# Substitutions in a nanobody against a winged helix-turn-helix domain

The target is a winged helix-turn-helix domain-containing protein from Gammaproteobacteria, possibly a single domain of it.

Target sequence: MNRKHLSNASANAQRKRLLEALKSLGAVNTLYARDRLNIMAPAPRVKELREQGHLIHTDRISITDQNGFLHRNVARYVLIQLAGEKTEK

Starting nanobody (VHH): QVQLQESGGGLVQAGGSLRLSCAASGNTRSIALMGWYRQAPGKEREFVASISWFGVTNYADSVKGRFTISRDNAKNTVYLQMNSLKPEDTAVYYCAVTVRLSESGDLRNYYWGQGTQVTVSS

Backbone model:
Amino acid sequence: MNRKHLSNASANAQRKRLLEALKSLGAVNTLYARDRLNIMAPAPRVKELREQGHLIHTDRISITDQNGFLHRNVARYVLIQLAGEKTEK
Amino acid sequence: QVQLQESGGGLVQAGGSLRLSCAASGNTRSIALMGWYRQAPGKEREFVASISWFGVTNYADSVKGRFTISRDNAKNTVYLQMNSLKPEDTAVYYCAVTVRLSESGDLRNYYWGQGTQVTVSS
């Protein structure tokens, strides 16, 4: 198995994990993606999910973790609407 | 274009509860996301909770299980039910909304309320 195939399968697997987390949790920040979803670079995966038609908002937040450490400018990806779903009029 | 009015803050003992409200008026049809942020003296504003137009919720870890965000679409109002309050929850709480600019989902600008003070005494 060559590295190119593993990379493509990894990206597909990452998008699947990311989308399921967005559906379950409503949003995923970069720390969560790295630590819990094993996605070191979530931004390209979010771009790909947007290209599939999912409405995903990005904001930047400060989060104090459970150890009391402040994390600034953390990207948070918020699921607004799944592809194919219609907004309320 | 969107005006926000917060209410429901106040002084409460540790372990107590408060319910915050944020009513949106103006161009409310384009609201995609509503949420709550808080800022304690000498600290940066931090995320608390959000709810999307179709009801998807998200919470900061520090409030999960204690706070519940909900909304009433007919009133364009979001609520934050805060239970089991701790002194660390003391802050000014801000309502914020993000609006949709187009059908393709370009999101833009939080509109912010003026904030409501929550003080939790031990």

The site centres on target strands bearing H57, D59, R76, V78 and I80, flanked by L25–A27 and a charged C-terminal tail. The nanobody meets it with its three complementarity-determining loops (CDRs) and framework residues Y37, E44 and F47. Numbering is sequential along each chain, and residues belong to the nanobody unless marked as the target's.

All structures and binding effects are computed predictions that await experimental testing. Each mutant is compared with its parent, the best design up to that point.

## 1. L33I/S50D/W53R

L33 in CDR1 packs against target V78, while in CDR2, S50 hydrogen-bonds to target R76 and W53 rests on target T87. Predicted binding is weaker, and no reliable complex emerges. Although aspartate could in principle pair with R76, the combination brings no benefit.

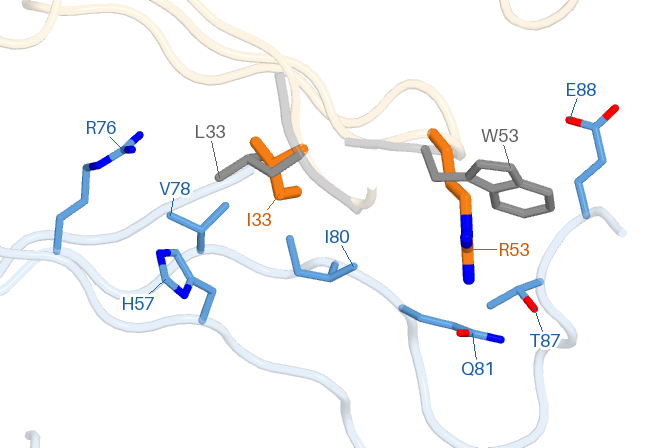
L33I and W53R near target V78, I80 and T87, with old side chains gray, new ones orange and target residues blue. Here and below, any dashes link polar atoms that lie close in one sampled model; the text goes by what most predictions agree on, which may be fewer bonds.

## 2. N58H/Y110W

N58 in CDR2 hydrogen-bonds to the backbone of target L25 and lies against target G26 and A27. Y110 in CDR3 hydrogen-bonds to target D59. The mutant is inferior by the score, and its placement is uncertain. Both replacements are larger and may disturb the hydrogen-bond geometry.

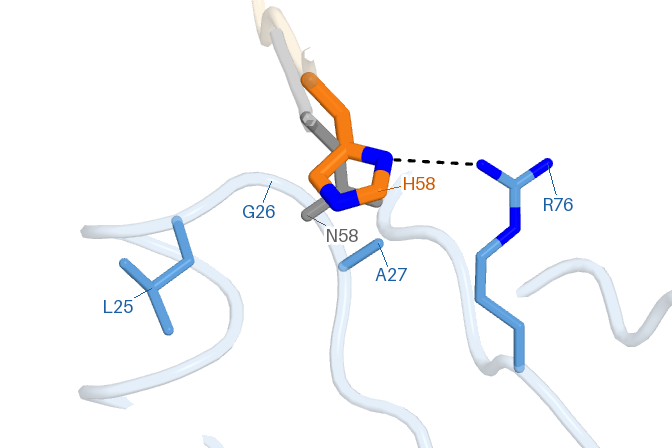
N58H beside target L25, G26, A27 and R76.

## 3. N58L/L107Y

N58, the partner of the target L25 backbone, changes along with CDR3 residue L107, which touches target H57. Predicted binding weakens, with no dependable pose. Leucine cannot make the amide's hydrogen bond, though the tyrosine may also be responsible.

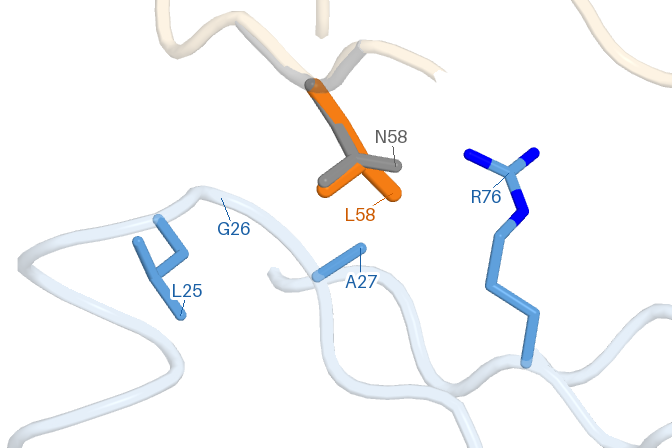
N58L near target L25, G26, A27 and R76.

## 4. L33G/G105L/Y110F

L33 contacts target V78, G105 in CDR3 grazes target L55, and Y110 bonds to target D59. This combination is inferior by the score and cannot be placed reliably. It removes a hydrophobic side chain and a hydroxyl and restricts a flexible position, effects that cannot be separated here.

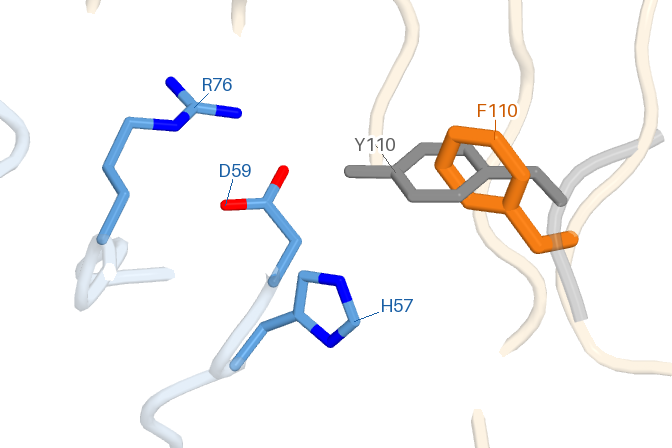
Y110F near target H57, D59 and R76.

## 5. S50G/V56I

S50 bonds to target R76, and V56 in CDR2 sits against target G26. Predicted binding is stronger, and both substitutions carry forward. G50 makes no lasting contact, but I56 reaches target L79 and L33 gains target H57. The added hydrophobic packing plausibly outweighs the lost hydrogen bond.

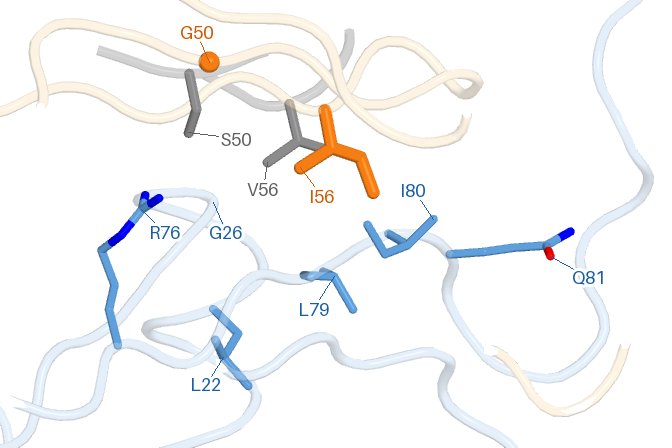
V56I and S50G with target G26, R76 and L79.

## 6. A32V/L107K

A32 in CDR1 only brushes target I80, and L107 has no persistent contact in this parent. The mutant is far inferior by the score. Without a trustworthy pose, the contacts offer no explanation.

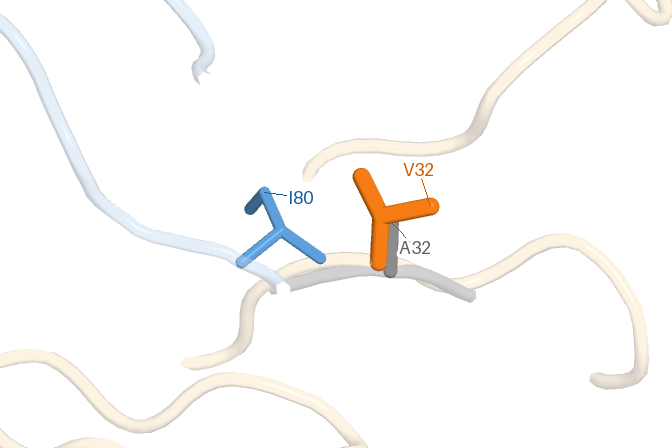
A32V beside target I80.

## 7. S52T/N58R

S52 in CDR2 packs against target I80 and bonds to its backbone. N58 now bonds to target R76 while lying against target G26 and A27. Predicted binding is much weaker, and the complex is poorly defined. R58 may be repelled by R76, or threonine's methyl may crowd the backbone contact.

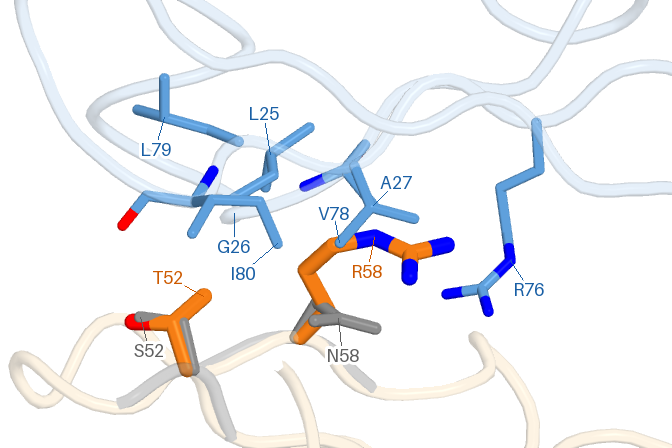
N58R and S52T near target G26, A27, R76 and I80.

## 8. W53R/Y110T

W53 lightly touches target T87, and Y110 bonds to target H57 in this parent. The result is far inferior by the score, with no settled pose. Two large aromatic side chains are lost together, so neither loss can be singled out.

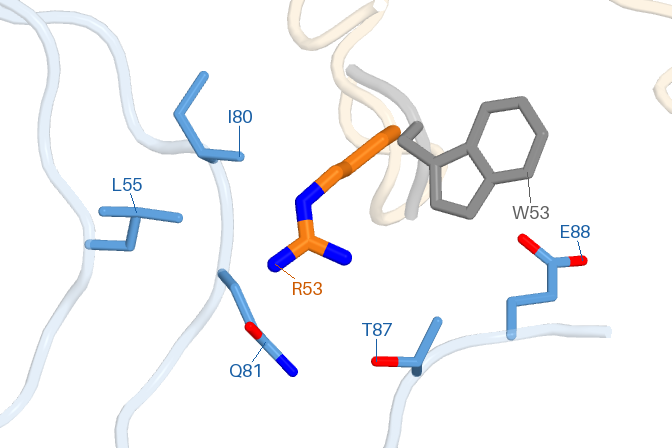
W53R near target I80, Q81, T87 and E88.

## 9. R100H/Y110F

R100 in CDR3 skims target L55 and I80, while Y110 bonds to target H57. Predicted binding falls sharply, and the nanobody's position is uncertain. Phenylalanine lacks the bonding hydroxyl, but an effect of H100 on loop shape is also possible.

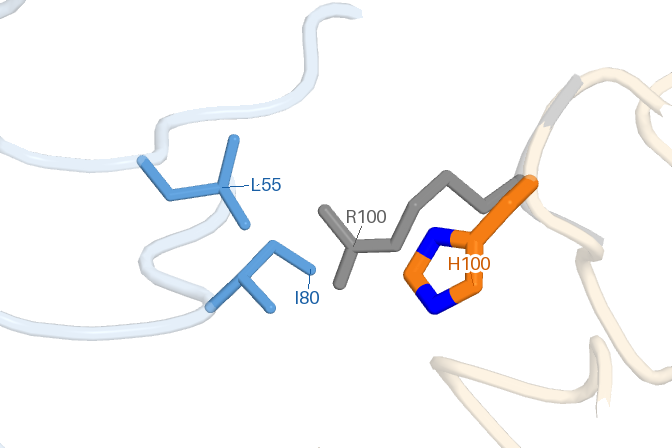
R100H near target L55 and I80.

## 10. N58R/Y110E

N58 and Y110 hydrogen-bond to target R76 and H57, respectively. Predicted binding is much weaker, again without a credible complex. Each new charge may lie near a like charge, R58 by target R76 and E110 by target D59.

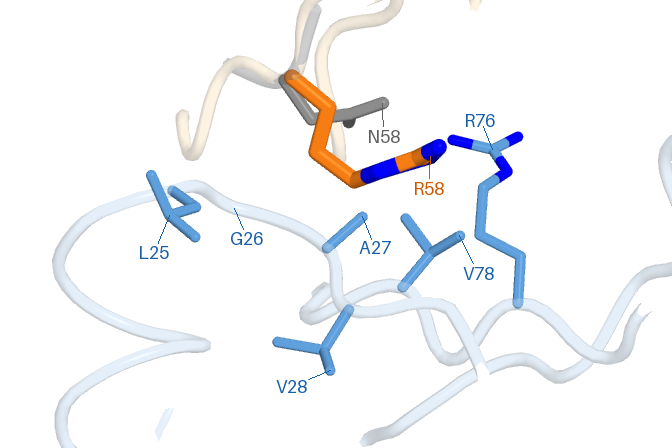
N58R near target L25, G26, A27 and R76.

## 11. F54Y/G55V

In CDR2, F54 packs against target I80, Q81 and T87, while G55 makes no regular contact. The mutant is inferior by the score. Y54 keeps the packing and bonds to target Q81, Y37 bonds to target D59, and V55 stays clear of the target. These contacts do not explain the decline, although valine might strain a turn suited to glycine.

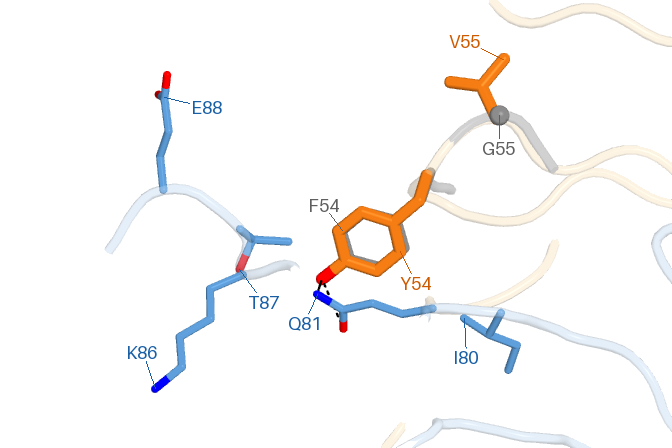
F54Y and G55V near target I80, Q81 and T87.

## 12. A32V/G50S/R108K

A32 grazes target I80, and neither G50 nor CDR3 residue R108 holds a contact. Predicted binding strengthens, making this the new parent. S50 recovers its bond to target R76, while V32 and K108 add little directly. Y37 bonds to target D59, N58 bonds to the target L25 backbone, and W53 meets target K89.

The restored polar network probably helps. Because V32 is tolerated here, L107K becomes the likelier liability in mutant 6.

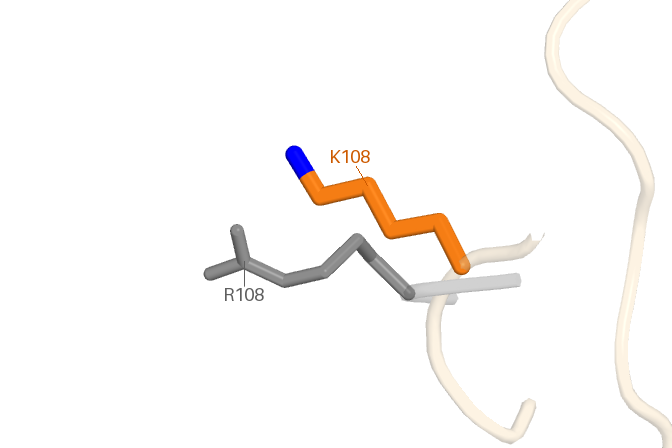
R108K, with no target residue close enough to be drawn.

## 13. R29Y/I56W

R29 in CDR1 brushes target K89, and I56 packs against target G26 and L79. The pair is far inferior by the score. The nanobody shifts, neither new ring holds a contact, and T98 and Y110 lose target H57 and D59, respectively. Tryptophan's wide double ring may fit poorly, though R29Y could contribute.

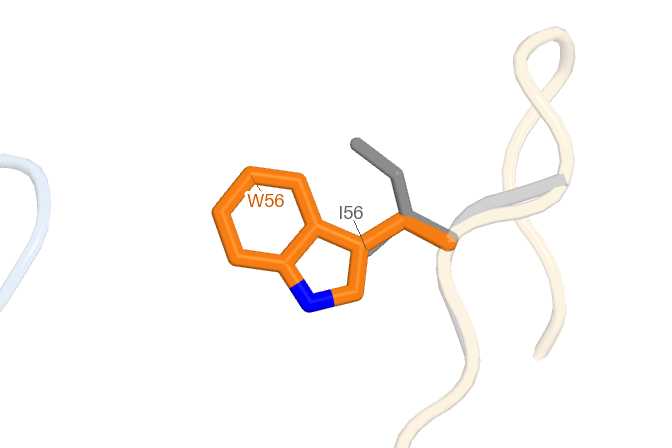
I56W, with no target residue near enough to show.

## 14. G105N/Y110S

G105 grazes target L55, and Y110 bonds to target D59. Predicted binding is stronger, and both substitutions are kept. N105 packs against L55, presumably filling space that glycine leaves empty, while S110 makes no stable contact. The tyrosine's hydrogen bond thus appears dispensable here, so its loss alone may not explain the earlier declines.

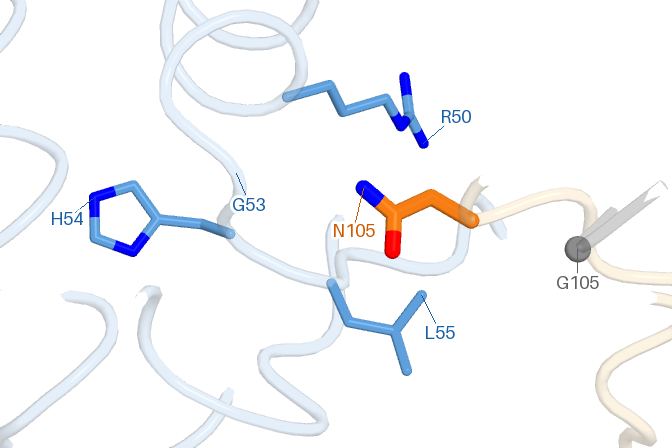
G105N beside target G53, H54 and L55.

## 15. I56Y/T57N

I56 packs against target G26 and L79, and the neighbouring T57 just reaches target L25 and G26. This mutant is superior by the score and becomes the parent. Y56 contacts target K23, L79, I80, L82 and E85 and hydrogen-bonds to E85, whereas N57 remains peripheral. L33 gains target H57, and W53 moves its packing to target E88 while forming a backbone-to-backbone bond with target K89.

Tyrosine likely suits this mixed surface because its ring covers hydrophobic residues while its hydroxyl can reach a carboxylate.

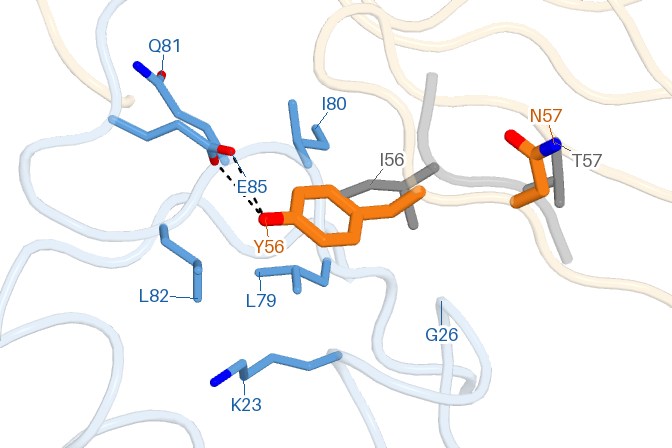
I56Y and T57N with target K23, G26, L79, L82 and E85.

## 16. S50R/N58F

S50 and N58 both bond to target R76, and N58 also bonds to the target L25 backbone. Predicted binding is far weaker, and no convincing pose results. A positive charge beside R76 and a bulky nonpolar ring probably disrupt this polar cluster.

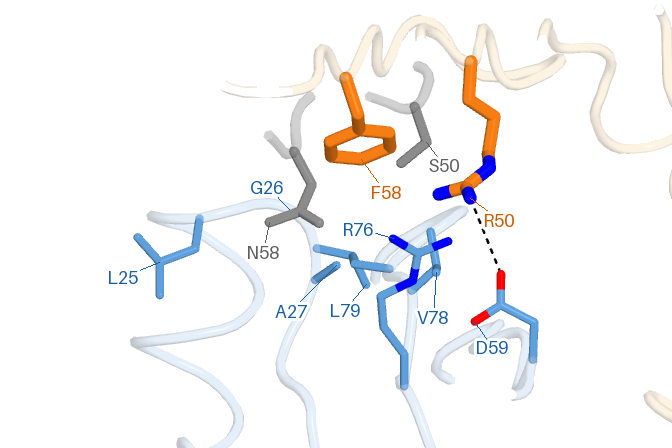
N58F and S50R near target L25, A27, D59 and R76.

## 17. F54Y/N58E

F54 packs against target I80, Q81, E85, T87 and E88, while N58 bridges target L25 and R76. The mutant is far inferior by the score. Y54 bonds to target Q81 and T87 but leaves E85 and E88. E58 forms a salt bridge with R76 but cannot donate a hydrogen bond to the L25 backbone. W53 loses its tail contacts, and Y37 its packing on target D59. The new polar interactions apparently do not repay these losses.

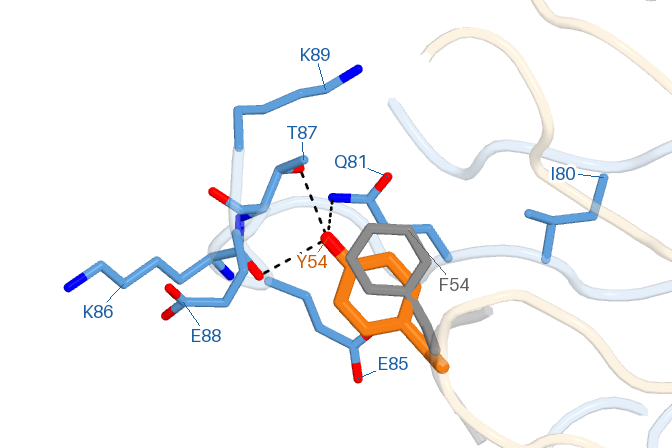
F54Y near target I80, Q81, E85, T87 and E88.

## 18. L33G/N57T

L33 packs against target H57, V78 and I80, and N57 skims target L25 and G26. Predicted binding is essentially unchanged, so the parent stays. G33 loses the packing, and T57 remains peripheral. New contacts may compensate: R71 forms a salt bridge with target E88, N109 bonds to target H57, and L107 trades target I80 for target I56.

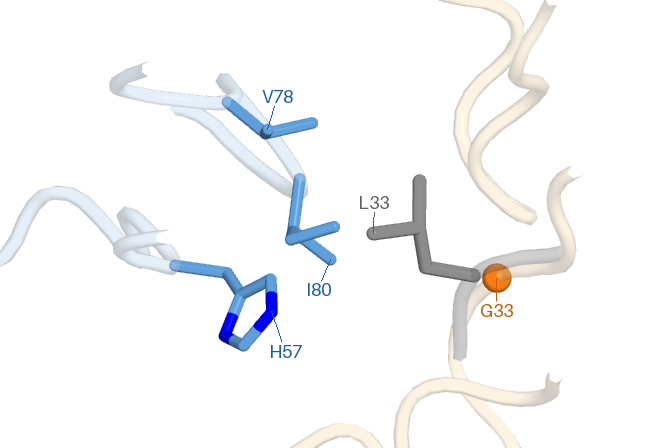
L33G near target H57, V78 and I80.

## The best design and what the target favors

Mutant 15 is the best design, with a confidently modelled interface and far stronger predicted binding than the start. Its net changes are A32V/V56Y/T57N/G105N/R108K/Y110S.

Final nanobody: QVQLQESGGGLVQAGGSLRLSCAASGNTRSIVLMGWYRQAPGKEREFVASISWFGYNNYADSVKGRFTISRDNAKNTVYLQMNSLKPEDTAVYYCAVTVRLSESNDLKNSYWGQGTQVTVSS

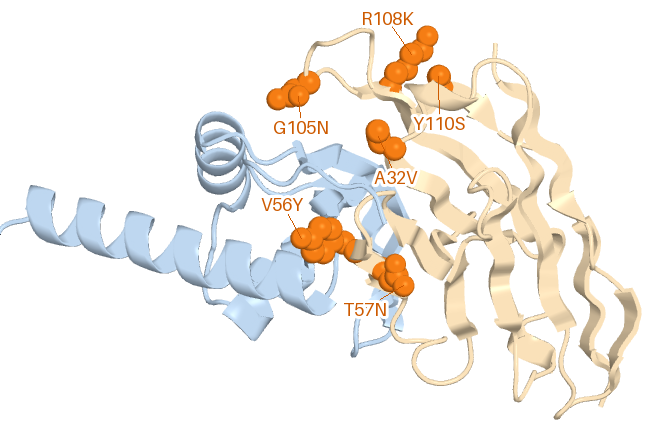
The final complex, with the target pale blue, the nanobody pale orange and side chains that differ from the start as orange spheres.

The predictions favor an interface led by CDR2. Tyrosine suits position 56, between target L79, L82 and E85, while F54 and W53 cover the tail. Small, neutral hydrogen-bonding residues suit the rest: S52 at the target I80 backbone, S50 at target R76, and N58 between target R76 and L25. Framework residues Y37, E44 and F47 engage target D59, R72 and I61, respectively, but were never varied. L107 and N105 pack around target L55, whereas L33 and Y110 appear replaceable in some combinations.

The predictions disfavor mutants that replace N58, put a charge at 50, 53 or 107, or introduce Y54 or W56. Each of these changes came with others, so the individual penalties remain inferences. Overall, the modelled target rewards broader packing that preserves its backbone hydrogen bonds, and an extra salt bridge or side-chain hydrogen bond is not enough by itself.